# Tuning a nanobody against an HPr phosphocarrier protein

The target is an HPr family phosphocarrier protein from a Poribacteria bacterium: MVAKKNIIVSMRIDVKKANRIADVAKGFESKISLQKELMKANAKSIMGVIMLVADEGDELEIIADGVDSDAAIKTLENLISG

The binder starts as this nanobody: EVKLVESGGGLVQPGGSLRLSCAASGFTVSSNVMGWYRQTPGKQRDLVADIIPNGAIIYGDSVKGRFTISRDNTKNTVYLQMNSLKPEDTAVYYCARIDVTHDSAIFYWGQGTQVTVSS

Backbone model:
């Protein structure tokens, strides 16, 4: 089941934050992507997340495909927007 | 052997400028996340700037607009141009190589160079 949600980045995603996002994302079975404009990254890849160069106020779309997709989106929204 | 050697630190008056250099050997700077971090006594190292292999740059909030990170891939060297220096910029500045895999981000540090902004 594919779930999607647009969120607003609350704090710059630097290397440390990207590491945390990837670590949390790996806890889900769903395939998870983060999309900023035309750039799409695997949320479970630290380098992928870093290369988004997402800063406070940027809009991201979380895309999760799997059995736990709703939980994955809620958890990542809290981490990135909270 | 992997080495990072910082240079260019010193004493400068408020409003002044300095340029830091980080000569790297044992790896290719263009293939790594490279950065500058700074530390005052008793505190953790804070982000100054990171440059990513694709050329994108992430600045710390307190230095954005005043500092510029760059790299010269032919010299395997990373630079930090520091303008409009303030006393709160006083710190030891470290060059960092950040080795990023899918599973981890591992920081490798130089020895640091002192920057002191004081009248």
């Amino acid at each position: 089941m594919v779930a999607k949600k647009n969120i607003i980045v609350s704090m710059r995603i630097d290397v440390k934050k990207a590491n945390r996002i990837a670590d949390v994302a790996k806890g889900f079975e769903s395939k998870i992507s983060l999309q900023k404009e035309l750039m799409k990254a695997n949320a479970k890849s630290i380098m992928g997340v870093i290369m988004l160069v997402a800063d406070e106020g940027d809009e991201l779309e979380i895309i999760a495909d799997g059995v736990d997709s709703d939980a994955a989106i809620k958890t990542l929204e809290n981490l990135i927007s909270g | 052997e992997v080495k990072l050697v910082e240079s260019g630190g010193g004493l400068v008056q408020p409003g002044g400028s300095l340029r830091l250099s980080c000569a790297a050997s044992g790896f290719t700077v263009s293939s790594n996340v490279m950065g500058w971090y700074r530390q005052t006594p008793g505190k953790q190292r804070d982000l100054v700037a990171d440059i990513i292999p694709n050329g994108a740059i992430i600045y710390g909030d307190s230095v954005k607009g005043r500092f510029t990170i760059s790299r010269d891939n032919t010299k395997n060297t990373v630079y930090l141009q520091m303008n409009s220096l303030k006393p709160e910029d006083t710190a030891v500045y470290y060059c960092a190589r950040i080795d990023v895999t899918h599973d981890s981000a591992i920081f490798y540090w130089g020895q640091g160079t002192q920057v002191t902004v004081s009248s």

The site centers on a hydrophobic patch formed by the target's helical residues Val15, Ile46, Met47, Ile50 and Met51. The nanobody's binding loops, or CDRs, cover it, while the target's Arg12, Lys26 and Asp55 form salt bridges with binder Asp61, Asp103 and Lys64, respectively.

All structures and outcomes here come from computation, not measurement. Each mutant is built on and compared with the reference, the best design so far. Numbering is sequential along each chain rather than by an antibody scheme, and every substitution is in the binder.

## 1. What does Ala56Gly do?

The mutant ranks higher and becomes the reference. Either residue at this CDR2 position only grazes target Val53, and binder Asp61 now sits near the like charge of target Glu56. These contacts do not explain the gain.

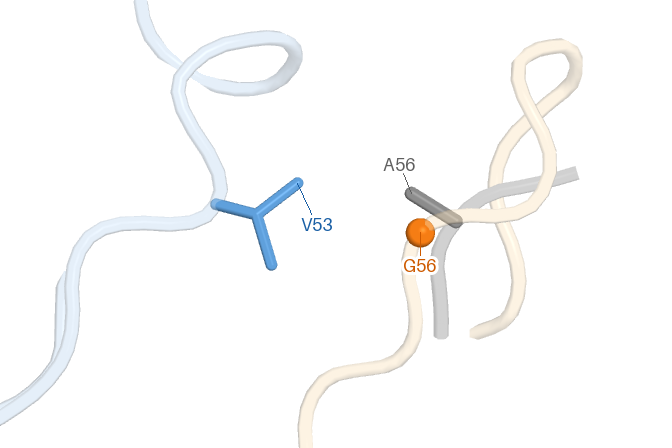
Ala56Gly beside target Val53, with the old side chain in gray, the new in orange and the target in blue. These views use one predicted model apiece and draw its polar contacts as dashes; only those that persist from model to model count as bonds in the text.

## 2. How do Val33Leu and Asp50Ile fare?

Together they score far below the reference. Val33 in CDR1 rests against target Met47, and Asp50 in CDR2 brushes target Val15. The mutant has no reliable modelled pose, and neither substitution can be singled out.

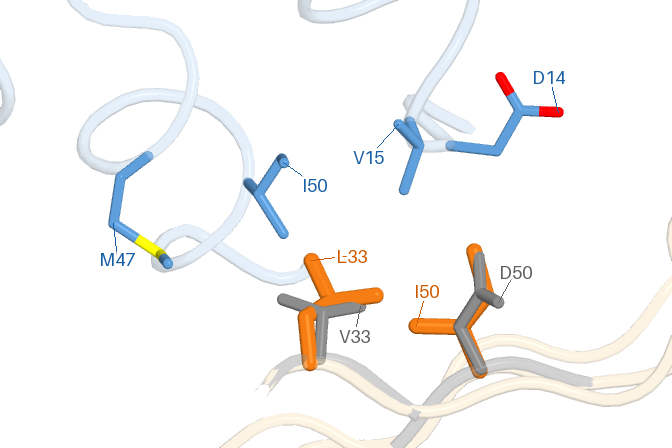
Val33Leu and Asp50Ile overlaid on the reference pose, with target Val15, Met47 and Ile50.

## 3. What comes of Ile52Leu with Ser104Tyr?

The ranking is about level, so the reference stays. Leu52 lies against target Ile50 and Met51 as isoleucine does, and position 104 still only skims target Ile46. New contacts, including backbone hydrogen bonds from CDR3 to target Ile46 and Met47, accompany the loss of binder Val33's packing against Met47.

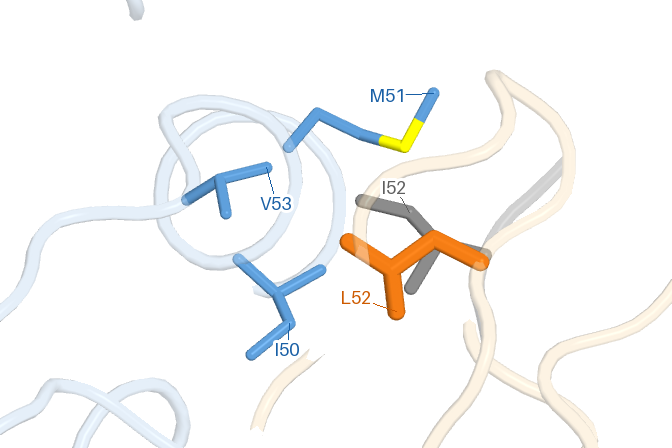
Ile52Leu with target Ile50, Met51 and Val53.

## 4. Where do Asn54Gly and Ile58Arg rank?

They rank far lower, with no dependable pose. In the reference, Asn54 leans on target Met51 and Ile58 on target Arg12. Glycine removes a packing side chain and arginine brings positive charge toward Arg12, so either could be responsible.

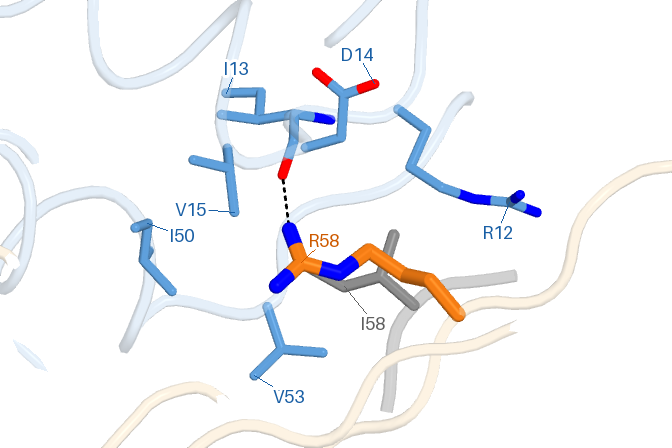
Ile58Arg with target residues including Arg12, Asp14 and Val53.

## 5. What about Asn54Tyr alone?

It underperforms heavily in silico and cannot be placed reliably on the target. Tyrosine often pairs well with methionine, so the result suggests that asparagine's particular size or backbone preferences matter beside target Met51.

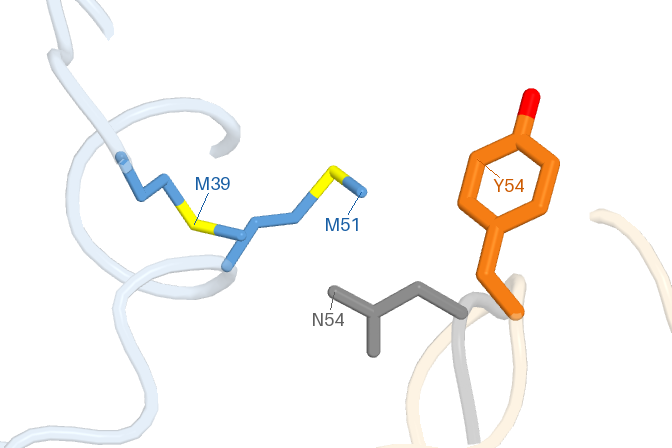
Asn54Tyr with target Met39 and Met51.

## 6. How do Asp50Ser and Tyr59Phe compare?

This mutant scores below the reference. Ser50 gives up aspartate's light contact with target Val15. Phe59 keeps the hydrogen bond to target Arg12, which uses the binder's backbone and needs no tyrosine hydroxyl. These modest differences leave the drop unexplained.

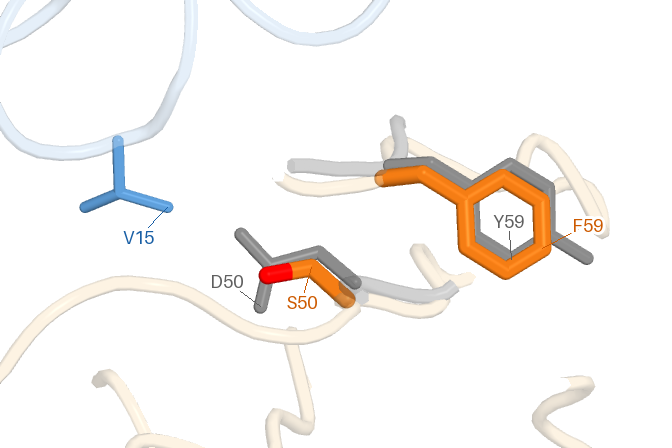
Tyr59Phe and Asp50Ser with target Val15.

## 7. What happens with Val100Tyr?

It ranks far lower, and its pose is uncertain. Val100 in CDR3 nestles among target Ile46, Met47 and Ile50. A compact hydrocarbon side chain suits those neighbors, whereas a large ring probably lacks room.

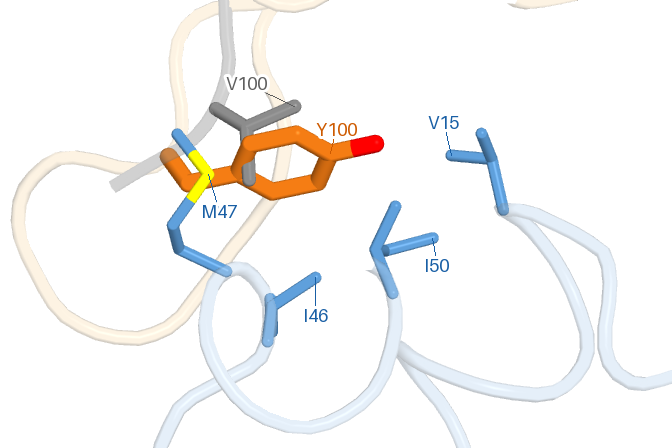
Val100Tyr with target Val15, Ile46, Met47 and Ile50.

## 8. What do Ile52Leu and Ala105Val do together?

They outperform the reference in silico, and both carry forward. Position 52 keeps its packing against target Ile50 and Met51. Where Ala105 hardly reaches target Val15 and Ile46, valine presses against both and against Asn19, although binder Phe107 leaves Val15. Better filling of the patch is a plausible reason, but Ala105Val is not tested alone.

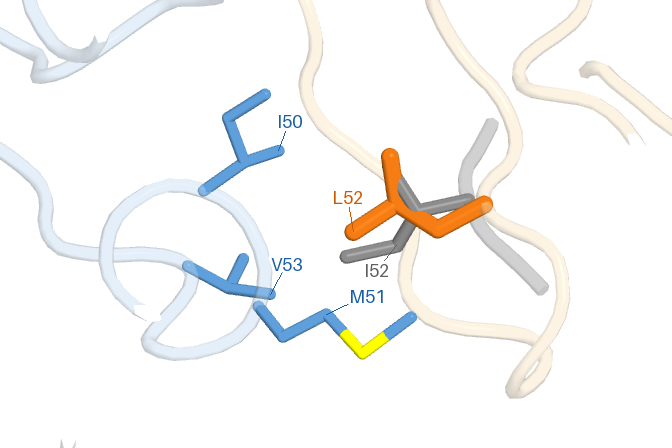
Ile52Leu beside target Ile50, Met51 and Val53.

## 9. How does Val33Ile with Ile98Leu fare?

The pair ranks lower. Ile33 adds target Ile46 to its Met47 contact, while position 98 switches from target Val15 to Met47, and the nanobody sits in a different pose. Even conservative substitutions can apparently unsettle the fit over this patch.

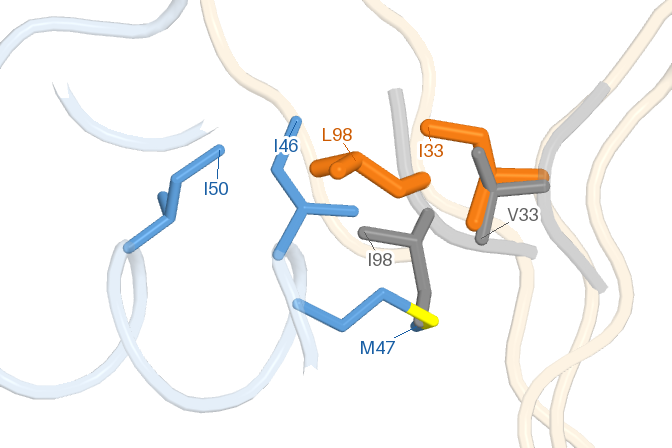
Val33Ile and Ile98Leu with target Ile46, Met47 and Ile50, the old binder overlaid on the new pose.

## 10. What is the effect of Tyr59Glu?

It scores below the reference. Tyr59 makes only glancing contact with target Arg12 in the current reference, while Glu59 hydrogen-bonds to it through the backbone. The new charge forms no salt bridge, and the contacts do not account for the decline.

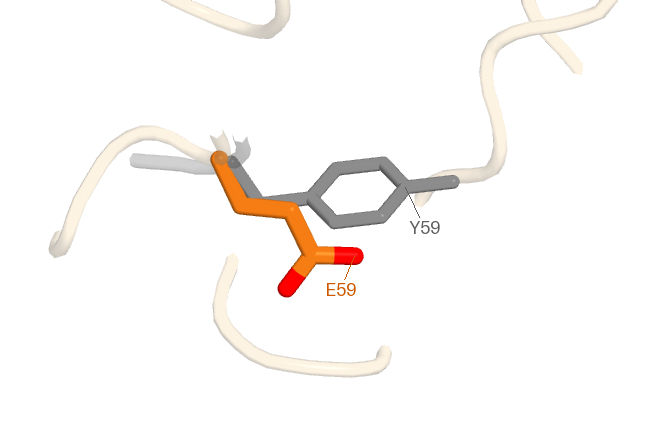
Tyr59Glu, with no target residue near enough to draw.

## 11. Where does Val33Gln land?

It ranks far lower, without a trustworthy pose. Valine offers target Met47 a short, nonpolar surface, and a longer side chain ending in a polar amide is probably a poor match.

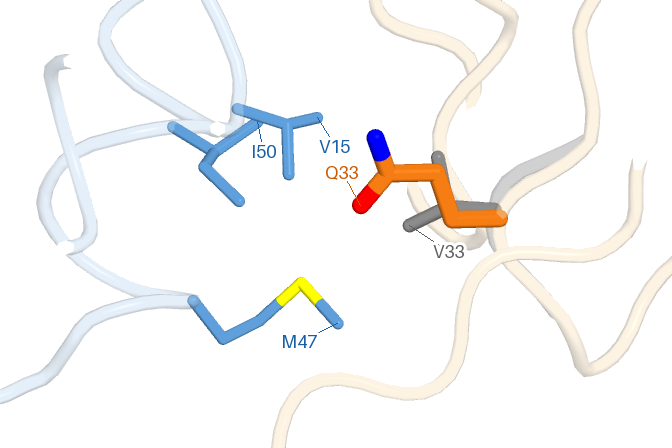
Val33Gln overlaid on the reference pose, with target Val15, Met47 and Ile50.

## 12. What follows from Asn54Tyr plus Ile57Met?

The mutant underperforms by a wide margin in silico, and no clear pose emerges. In the reference, Asn54 rests on target Met51 and Ile57 just skims target Val53. Asn54Tyr alone causes a similar fall in mutant 5, making it the likelier cause.

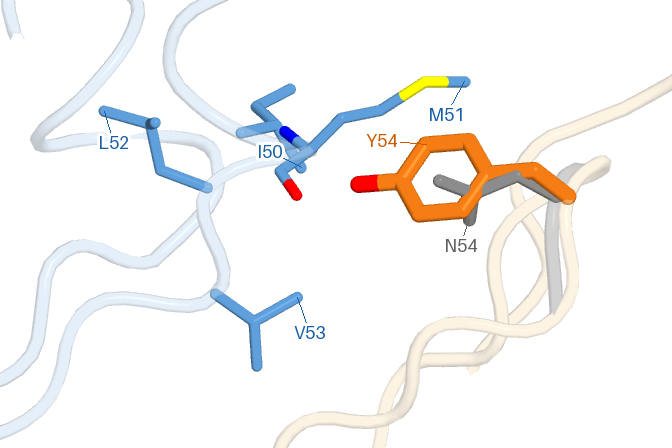
Asn54Tyr overlaid on the reference pose, with target Ile50, Met51, Leu52 and Val53.

## 13. What does Phe107Tyr change?

It scores above the reference and is kept. Phe107 in CDR3 has no consistent target contact at this stage, while tyrosine lightly touches target Val15. So faint a contact does not fully explain the gain.

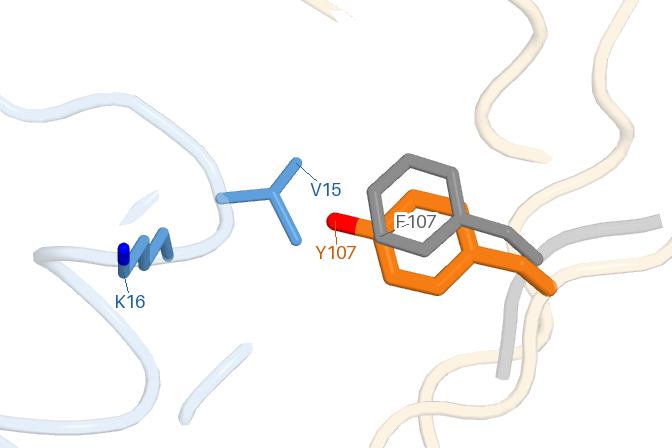
Phe107Tyr with target Val15 and Lys16.

## 14. How do Pro53Thr and Asn54Leu perform?

They score far below the reference, leaving the pose unresolved. Pro53 has no persistent target contact here, though its ring may shape CDR2, and Asn54 lies against target Met51. The result fits a preference for asparagine, but losing proline could also contribute.

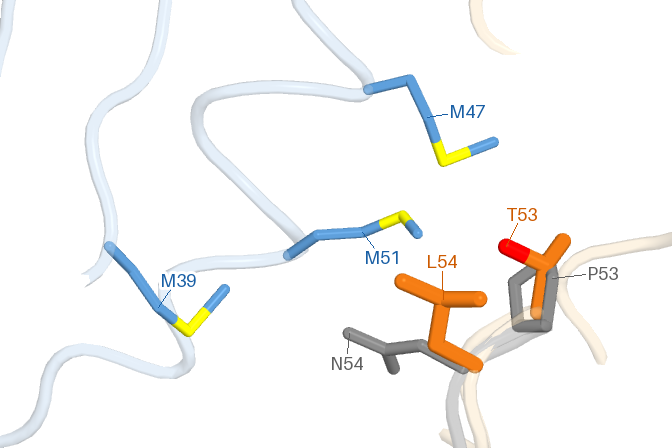
Asn54Leu and Pro53Thr overlaid on the reference pose, with target Met39, Met47 and Met51.

## 15. What about Leu52Arg with His102Tyr?

This mutant ranks higher and becomes the reference. Arg52 gives up leucine's contact with target Met51 but stays against Ile50 and hydrogen-bonds to the backbone of target Ile13 and Ile50. Arginine suits both jobs, having a hydrocarbon stem and a polar tip. Tyr102 retains the backbone hydrogen bond to target Lys26 and adds packing against it.

Nearby, binder Pro53 settles against target Met51 and binder Asn54 hydrogen-bonds to that residue's backbone, while binder Tyr59 loses its bond to target Arg12. Either substitution, or both, could drive the gain.

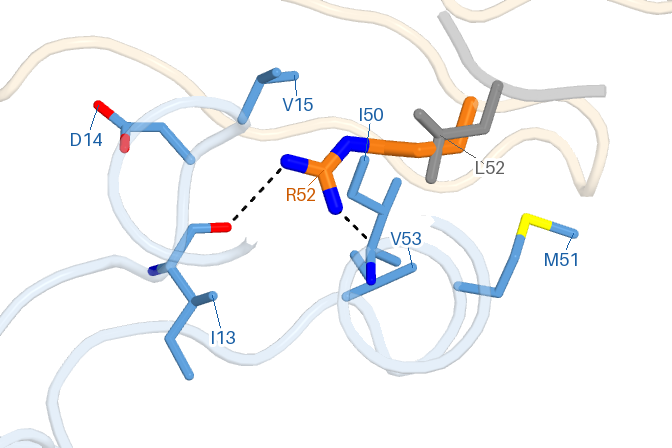
Leu52Arg with target residues including Ile13, Ile50 and Met51.

## 16. How does Arg52Val compare?

It underperforms the reference in silico. Valine sits against target Ile50 and Met51, as isoleucine and leucine do, but cannot make arginine's hydrogen bonds to the target backbone. This single substitution suggests that those bonds add something beyond packing.

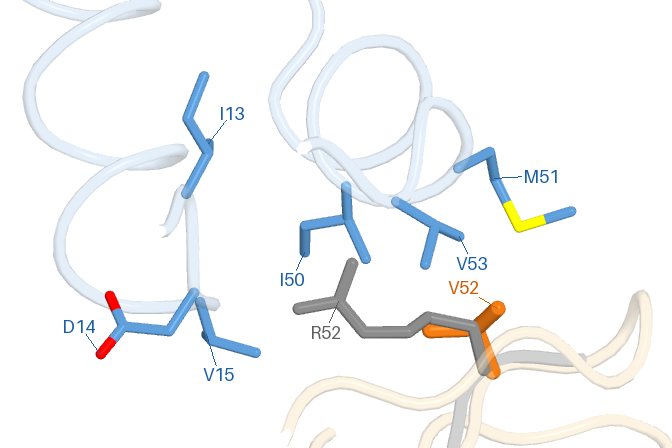
Arg52Val with target residues including Ile13, Ile50 and Met51.

## 17. What comes of Val100Trp and Ser104Asp?

The pair ranks far lower. Trp100 keeps target Met47 but trades Ile46 for Ile50, and binder Val33 loses its contact with Met47. Position 104 shifts from brushing target Ile46 to brushing Asn19. Crowding at position 100 would agree with mutant 7, although the aspartate may share the blame.

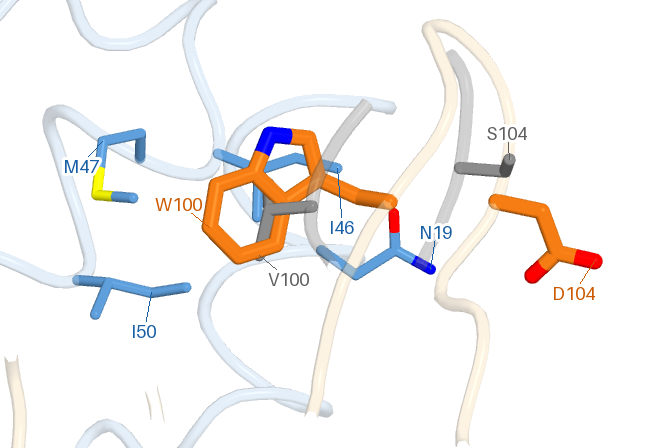
Val100Trp and Ser104Asp with target Asn19, Ile46, Met47 and Ile50.

## 18. What does Ile58Arg do alone?

It scores far below the reference and yields no credible pose. Ile58 fits against target Arg12, Val53 and Asp55. Arginine could in principle pair with Asp55, but its length or repulsion from Arg12 probably outweighs that, consistent with mutant 4.

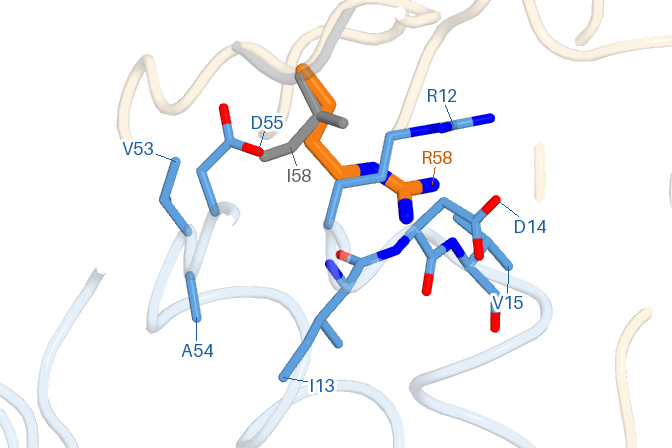
Ile58Arg overlaid on the reference pose, with target residues including Arg12, Val53 and Asp55.

## What does this target want from a binder?

The best design is mutant 15, which carries Ile52Arg, Ala56Gly, His102Tyr, Ala105Val and Phe107Tyr relative to the start. It ranks far higher than the starting nanobody, and its interface is predicted with confidence.

Its sequence is: EVKLVESGGGLVQPGGSLRLSCAASGFTVSSNVMGWYRQTPGKQRDLVADIRPNGGIIYGDSVKGRFTISRDNTKNTVYLQMNSLKPEDTAVYYCARIDVTYDSVIYYWGQGTQVTVSS

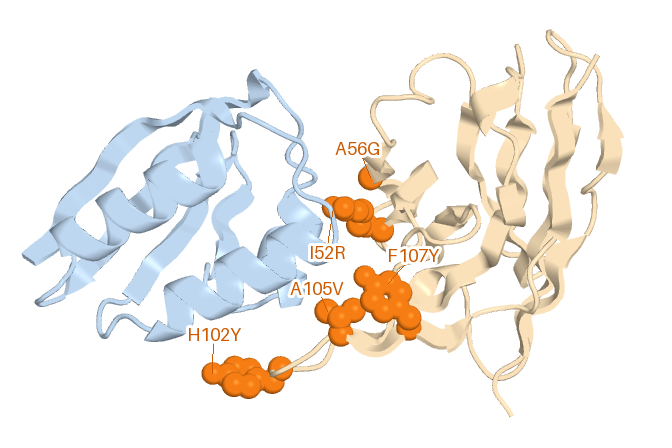
The final complex, with the target in pale blue, the binder in pale orange and side chains that differ from the start as orange spheres.

The predictions favor compact aliphatic side chains over the helical patch: binder Val33 on target Met47, Ile98 on Val15, Val100 on Ile46 and Met47, and Val105 on Val15, Asn19 and Ile46. In CDR2 they favor Arg52 and Asn54, which combine packing with hydrogen bonds to the target backbone, and a nonpolar Ile58 beside target Arg12.

Around the patch, binder Tyr102 lies against target Lys26, and framework residues Asp61 and Lys64 keep their salt bridges to target Arg12 and Asp55, though neither is varied here. Binder Gly56 and Tyr107 are also preferred, for reasons the contacts leave unclear.

The predictions argue against large rings at binder position 100, glutamine at 33, arginine at 58 and glutamate at 59. They also favor leaving Asn54 in place, since every mutant that replaces it ranks far lower.